User: The target is a Janthinobacterium protein containing a toxin co-regulated pilus biosynthesis protein Q C-terminal domain.

Its sequence, possibly just one domain, is: MKPLALLAFSIAGMAMQYAAAAPVVSVSCPQAAPSTWNRPTARLDSVRVLSYPANQPPVDGGALPILAPIREWTSAGTLYQRWDINFDAPRYLFQVDCLYAGTERYLRLDLPGIKQCIAAIQQRTKMVRFQCK

The starting 93-residue minibinder is: GVEAAIREILEDEPGFEEAFEWFKEKKRQLLEEVRDDPGITIRDIDLAAERIVFLLFERAGYPNGTLEAQEHAQEILRLLTLEAREVYREARQ

A model of the two together, with the target as the first chain:
Amino acid sequence: MKPLALLAFSIAGMAMQYAAAAPVVSVSCPQAAPSTWNRPTARLDSVRVLSYPANQPPVDGGALPILAPIREWTSAGTLYQRWDINFDAPRYLFQVDCLYAGTERYLRLDLPGIKQCIAAIQQRTKMVRFQCK
Amino acid sequence: GVEAAIREILEDEPGFEEAFEWFKEKKRQLLEEVRDDPGITIRDIDLAAERIVFLLFERAGYPNGTLEAQEHAQEILRLLTLEAREVYREARQ
């Protein structure tokens, strides 16, 4: 006469197991410029990582709050640059400007929850990859 | 000036003297290139300045990876960038 009590425990246990996992955040600069720029041959040629207090955003024409990499090294003809973004600075915002050959336009990406960025610059071809996680 | 800020921040570091002489030469070269190369852009200046400051701190032996190090490097970068952009503007009037 107590079949509902067993079902209730089973249902409650299953409901507690369905909590959503936190999303994984990953950011990269596209190799090609955005198609809306009408620059089909423009390729990523450099990056600049920005770091600034949230109440002092960069202004056009002003000095940019560029964050330098903490380490550089060369391996197999590729120059690597690393940024560690996990500073204890909760009021700071972090962004990257993706810069493209042949144009002064840039793509600015937010870096929320990002811990580390790496640029890989092939020295012979000048091909640049930039990825953050 | 940027040299005074560099001295105040980095003077006590083990590599300061070599790093400071290297910086003065690199700044001279940058400013000459800004004056003489009509193809150089503000983007080029900003990126070159950032690289000079990164190498300055590395050569001086200044510890990195802290918010304090970031703030010091960004202040020197700001001063160098403003000086180089002023040279750019003057050369292209």

What is the site like?

Reply: It combines strands with neighboring loops, notably the target stretch from Gly61 to Glu72. All structures here are computed, and every verdict on binding is a prediction from a modelled interface, not a measurement.

From binder helix 3, Arg43 hydrogen bonds to the target backbone, Arg51 pairs with target Glu72, and Phe54 lies against target Ala68, Pro69 and Glu72. Binder helix 4 runs from target Tyr92 to the loop around Ala63.

User: What does the first trial, R51H/F54K, do?

Reply: R51H/F54K is predicted to impair binding greatly compared with the start, which serves as the reference until a variant beats it. The variant cannot be placed reliably, so its contacts are unknown. Histidine is shorter than arginine and mostly neutral, making it a poorer partner for target Glu72, while lysine lacks phenylalanine's flat packing face. Either could be responsible.

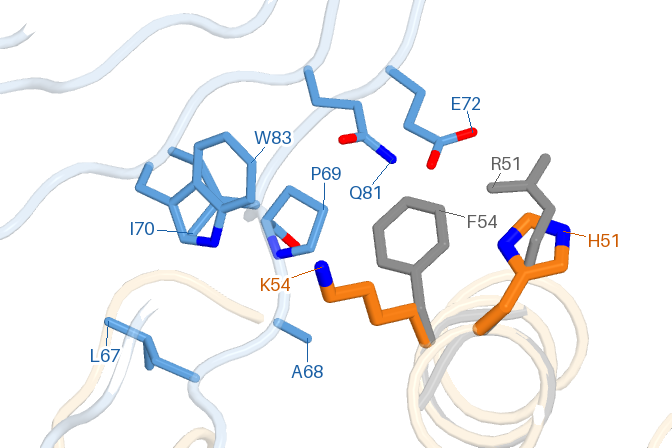
R51H/F54K overlaid on the reference pose near target Ala68, Pro69 and Glu72, with old side chains gray, new ones orange and target residues blue. Only one of the repeated predictions is pictured each time, with dashes for its possible hydrogen bonds; the discussion ignores those that don't recur across predictions.

User: How does L47T/E71Y fare?

Reply: The pair is expected to hurt binding. On binder helix 3, Leu47 rests against target Leu99, a contact the smaller threonine drops. On helix 4, Glu71 hydrogen bonds to target Tyr92, whereas tyrosine leans on that ring and bonds to target Ser51. Binder Asn64 also loses hold of target Ile70, so the new contacts apparently fail to repay the losses.

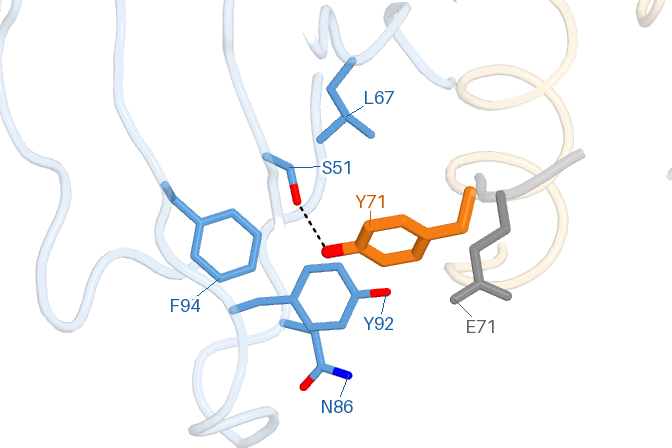
E71Y with target Ser51, Leu67 and Tyr92.

User: What about Q74S?

Reply: Q74S is predicted to impair binding severely. Binder Gln74, on helix 4, hydrogen bonds to the backbone of target Ser51, Pro65 and Ile66. Serine instead touches target Leu67 and bonds to the Ala68 backbone, and packing along binder helix 3 rearranges. Glutamine's reach, with an amide that both donates and accepts hydrogen bonds, probably lets it tie strand and loop together.

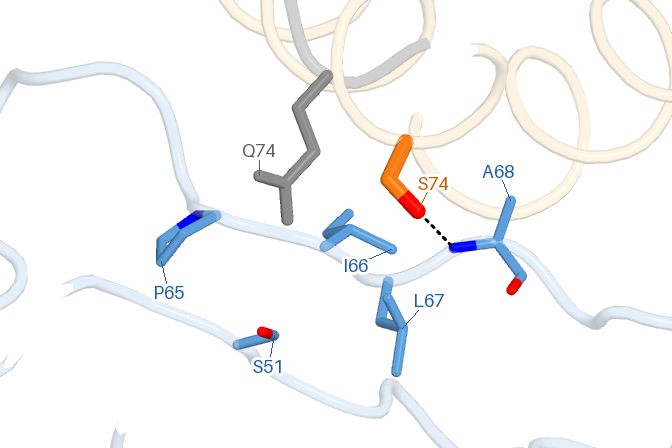
Q74S among target Ser51, Pro65, Ile66 and Ala68.

User: And N64F/Q70I?

Reply: This combination is expected to hurt binding. In the binder loop before helix 4, Phe64 still touches target Ile70 but lacks asparagine's bond to its backbone. On helix 4, binder Ile70 keeps glutamine's contact with target Leu67 and Phe87 but cannot bond to Ser51. Both give up polar contacts, and their effects cannot be separated.

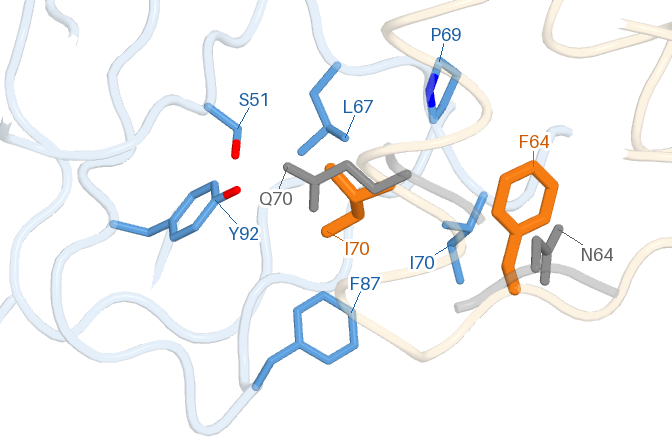
N64F/Q70I beside target Ser51, Leu67, Ile70 and Phe87.

User: What happens with R43F?

Reply: R43F is expected to hurt binding badly. Binder Arg43 lies along target Leu99 and hydrogen bonds to the backbone of target Tyr100, Thr103 and Arg105. No dependable pose emerges for the variant, but phenylalanine cannot donate those bonds. They likely matter more than any repulsion from nearby target Arg48.

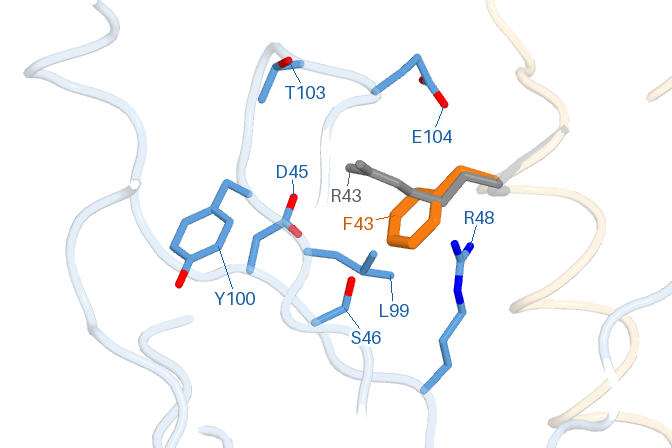
R43F superimposed on the reference pose, near target Arg48, Leu99, Tyr100 and Thr103.

User: How does D46L/E71S compare?

Reply: It is predicted to impair binding. Binder Asp46, on helix 3, only grazes target Leu64 and Ile66, and leucine finds no lasting contact. Binder Ser71 loses glutamate's bond to target Tyr92, probably for lack of reach. The whole binder also shifts, which makes the cause harder to assign.

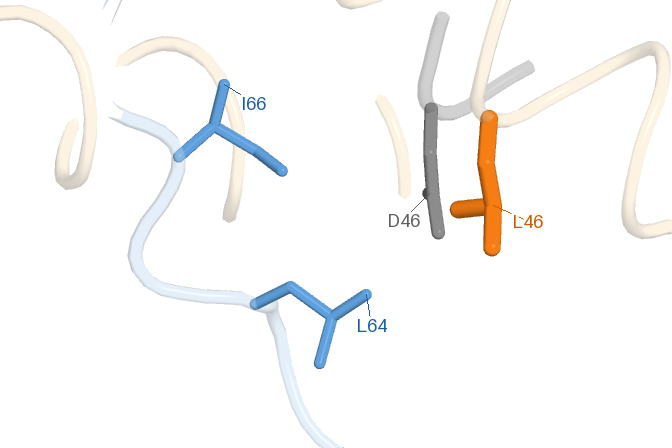
D46L next to target Leu64 and Ile66.

User: What comes of Q70F/R85E?

Reply: Together they are predicted to impair binding sharply, and the binder's placement becomes uncertain. In the reference, binder Gln70 bonds to target Ser51, and binder Arg85, farther along helix 4, bonds to the backbone of target Gly61 and Gly62. Phenylalanine has no polar group, and glutamate cannot donate to backbone carbonyls, so both ends of the helix may loosen.

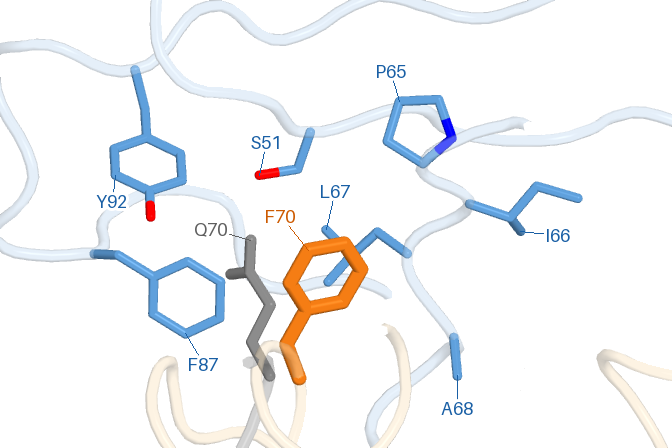
Q70F laid over the reference pose, with target Ser51, Leu67, Phe87 and Tyr92.

User: And Q70W alone?

Reply: Q70W is expected to hurt binding. Tryptophan contacts target Ser51, Leu67, Phe87 and Tyr92, but the hydrogen bond to Ser51 disappears, and binder Leu67 leaves target Ala89. This partly hydrophobic spot seems to suit a slender, neutral amide better than a bulky ring.

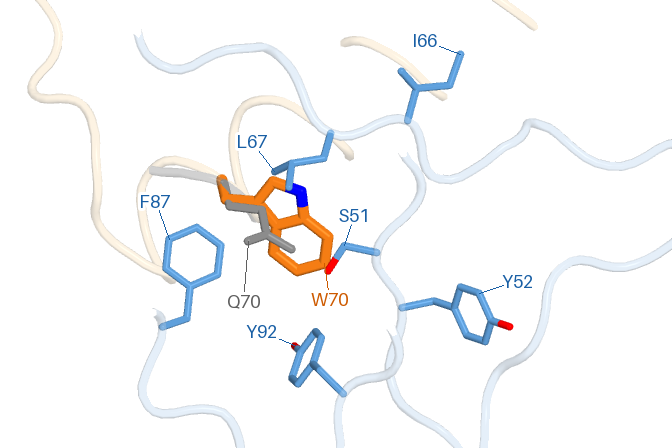
Q70W amid target Ser51, Leu67, Phe87 and Tyr92.

User: What does F54L do?

Reply: F54L is predicted to impair binding greatly. Leucine keeps contact with target Pro69 and Glu72 and trades Ala68 for Ile70 and Arg71, while distant binder Arg85 loses its bond to target Gly61. A flat ring may fit this surface better than a branched chain, though the contacts do not explain so large an effect.

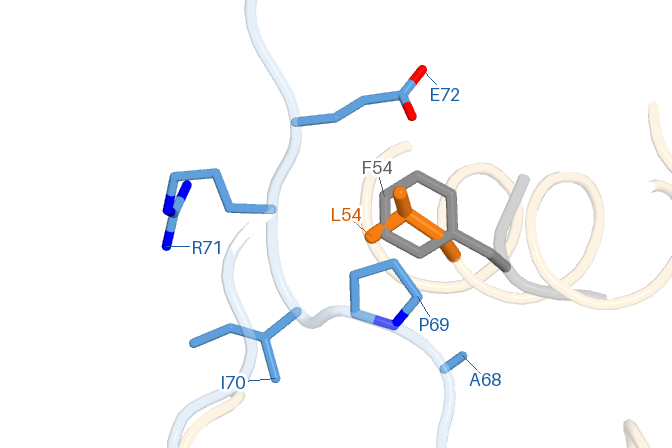
F54L against the target stretch from Ala68 to Glu72.

User: What about E58R?

Reply: E58R is predicted to improve binding, and this variant becomes the reference. Binder Glu58, on helix 3, has no stable partner, whereas arginine forms a salt bridge with target Glu72, already paired with binder Arg51. A long, positive side chain plausibly complements that acid. Elsewhere, binder Arg43 gains a salt bridge to target Glu104, and binder Leu67 parts from target Ala89.

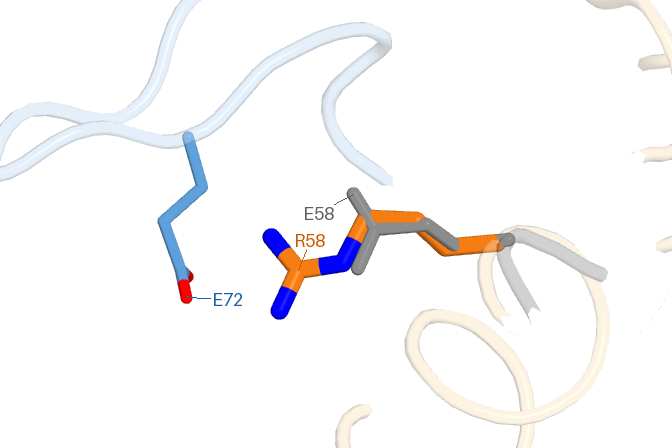
E58R with target Glu72.

User: How does E71Q do on that background?

Reply: E71Q is expected to hurt binding. Binder Gln71 hydrogen bonds to target Tyr92 just as glutamate does, so the contacts offer no explanation. A charged carboxylate may simply be the better acceptor for the tyrosine hydroxyl.

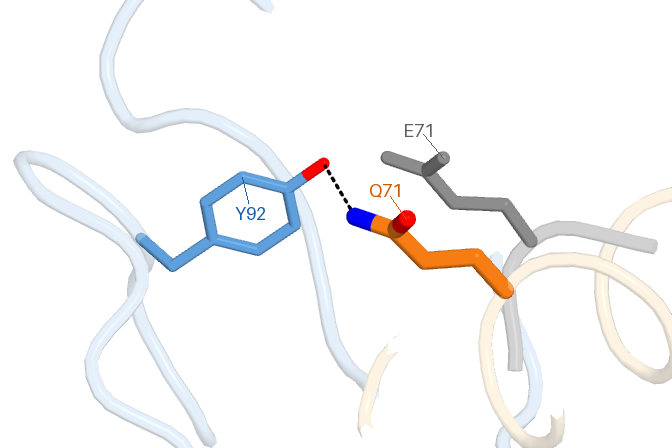
E71Q beside target Tyr92.

User: And the trial with D46H/Q70E?

Reply: That pair is expected to hurt binding severely, and it yields no trustworthy pose. Binder Asp46 sits at the fringe of the interface, while binder Gln70 bonds to target Ser51 and touches Leu67. Burying a charge there could be costly, but the histidine may contribute too.

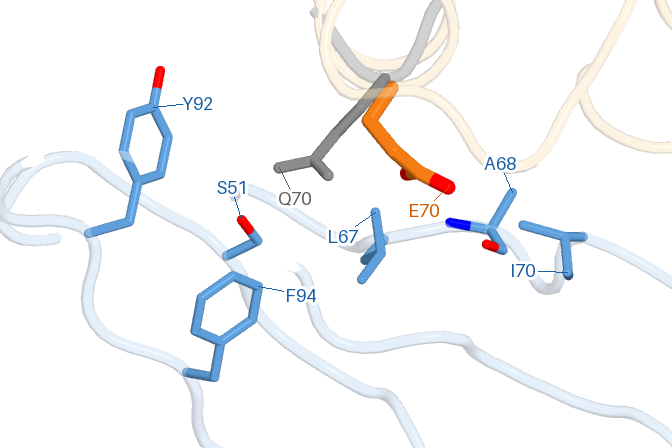
Q70E overlaid on the reference pose, near target Ser51, Leu67 and Tyr92.

User: What is the result of F54I/E71D?

Reply: F54I/E71D is predicted to impair binding. Binder Ile54 retains only target Pro69 from the ring's contacts, and binder Asp71 loses the bond to target Tyr92. Aspartate keeps the charge but is one carbon shorter, suggesting that this bond needs reach. Binder Arg43 also swaps target Glu104 for Asp45 as its salt bridge partner.

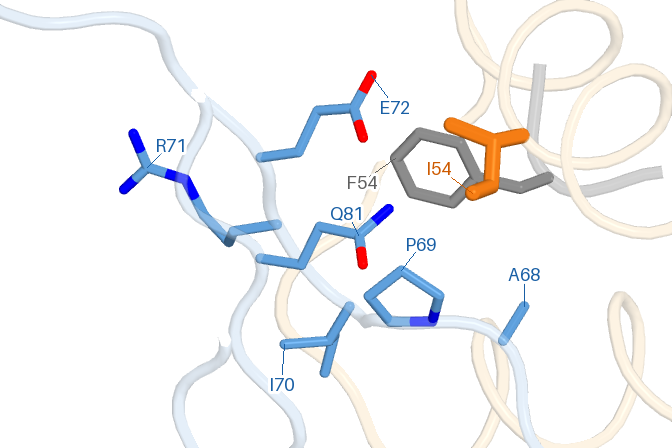
F54I near target Ala68, Pro69 and Glu72.

User: How about R51F?

Reply: R51F is expected to hurt binding greatly. The variant has no reliable placement, but phenylalanine cannot reproduce the salt bridge from binder Arg51 to target Glu72. Binder Arg58 is present here, so it apparently cannot stand in for Arg51.

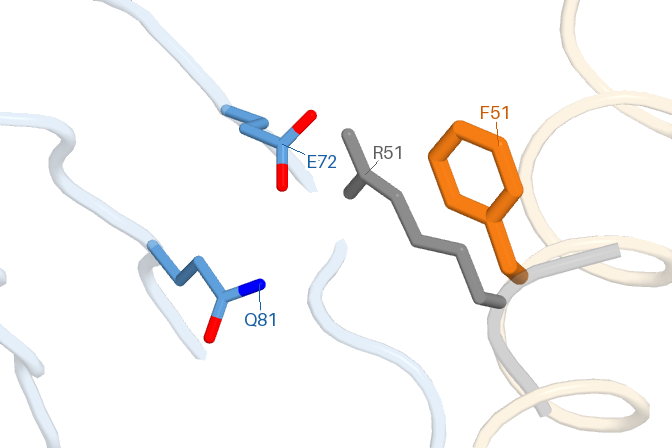
R51F with target Glu72 and Gln81.

User: What does N64L/A73Y do?

Reply: N64L/A73Y is expected to help binding, and both substitutions join E58R in the reference. Binder Ala73, on helix 4, makes no consistent contact, but tyrosine reaches target Ile66 and Ala68. Binder Leu64 gives up the backbone bond to target Ile70 and only brushes that region. Binder Gln70 moves its hydrogen bond from target Ser51 to the Ala68 backbone, as binder Glu50 and Phe54 leave that alanine. Covering the hydrophobic loop with a ring is a plausible benefit, though neither substitution is tested alone.

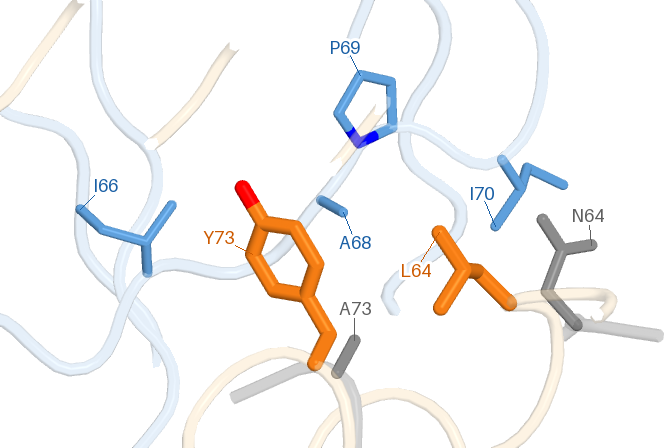
N64L/A73Y along target Ile66, Ala68, Pro69 and Ile70.

User: And E50A?

Reply: E50A is predicted to improve binding and is carried into the reference. On binder helix 3, alanine touches target Ile66 as glutamate does, probably without the cost of stripping water from a charge beside a hydrophobic residue. Binder Thr81 also gains contact with target Ala63, while binder Tyr73 and Gln74 stop packing against target Ile66.

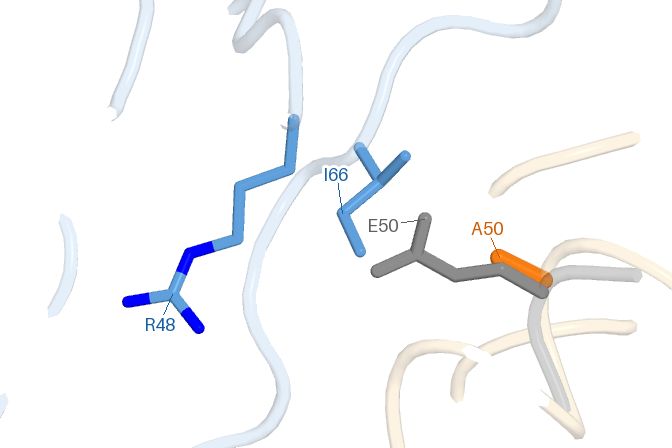
E50A near target Arg48 and Ile66.

User: How does L47R/R51P fare?

Reply: It is predicted to impair binding heavily. Binder Arg47 exchanges leucine's contact with target Leu99 for a salt bridge to Asp45 and a hydrogen bond to Ser46. Binder Pro51 loses the bridge to target Glu72, and so does binder Arg58. Proline also tends to disrupt helices, which could add to the cost.

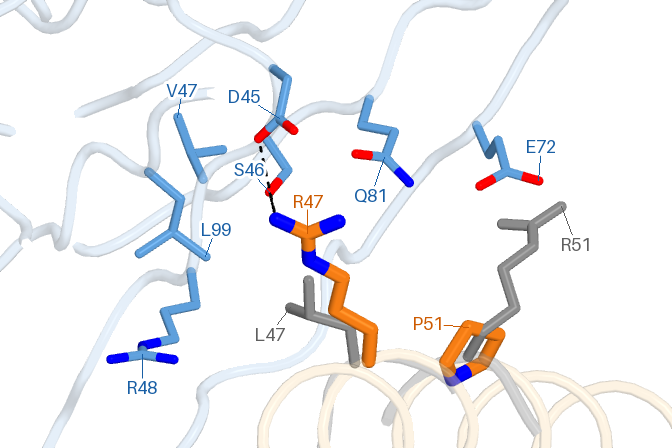
L47R/R51P with target Asp45, Ser46, Glu72 and Leu99.

User: What happens with T66L/Q70L?

Reply: These substitutions are expected to hurt binding badly. Binder Thr66, in the loop, just skims target Phe87, and leucine there holds no contact. Binder Leu70 meets target Tyr92 in place of Leu67 and Ala68, losing glutamine's backbone bond. Binder Leu47 and Phe54 also lose their previous partners, suggesting a disturbance that spreads to helix 3.

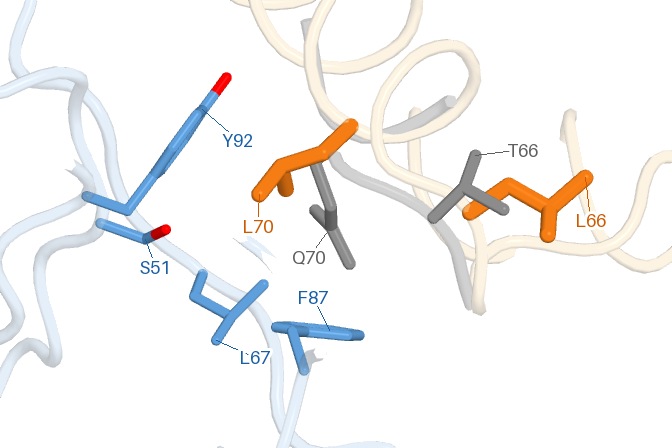
T66L/Q70L, with the reference binder overlaid on the new pose, near target Leu67, Phe87 and Tyr92.

User: What about W22Y?

Reply: W22Y is predicted to leave binding essentially unchanged, so the reference keeps Trp22. This position is on binder helix 2, where neither aromatic side chain engages the target.

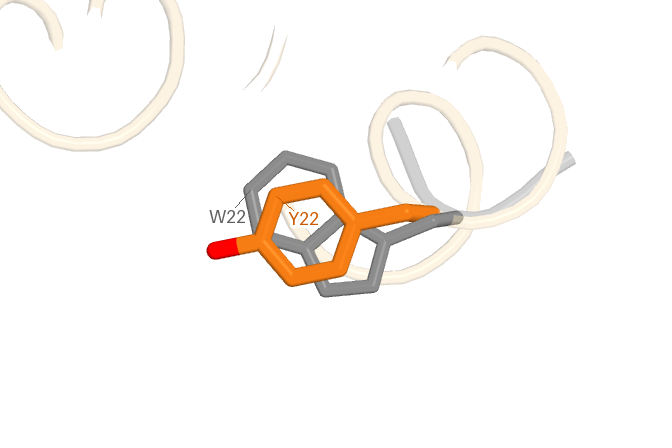
W22Y, with no target residue near enough to draw.

User: Which design is best overall?

Reply: The one carrying E50A/E58R/N64L/A73Y, which together are predicted to improve binding greatly over the start, with a confidently modelled interface.

Its sequence is: GVEAAIREILEDEPGFEEAFEWFKEKKRQLLEEVRDDPGITIRDIDLAAARIVFLLFRRAGYPLGTLEAQEHYQEILRLLTLEAREVYREARQ

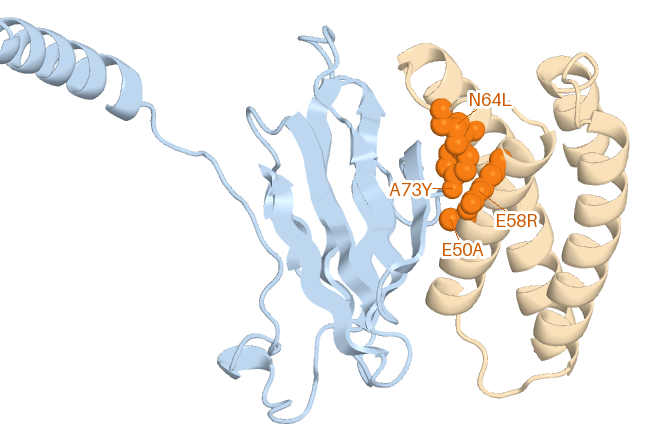
The whole final complex, with the target pale blue, the binder pale orange and side chains differing from the start as orange spheres.

User: What does this target want from a binder?

Reply: The predictions favor long polar side chains that reach the target's exposed backbone, especially binder Arg43 and Gln74, along with a neutral glutamine at binder position 70. Binder Arg85 makes similar bonds but is never varied alone. They also favor binder Arg51 and Arg58 around target Glu72, and binder Glu71 facing target Tyr92.

For packing, they favor aromatic binder Phe54 over target Pro69 and small, uncharged binder Ala50 beside target Ile66. Binder Tyr73 over target Ala68 is supported in combination with binder Leu64, and binder Leu47 stays against target Leu99.

They disfavor replacing the anchoring arginines with rings, shortening binder Gln74, exchanging binder Phe54 for a branched chain, adding bulk at binder position 70, or neutralizing binder Glu71. Proline within helix 3 is probably best avoided too.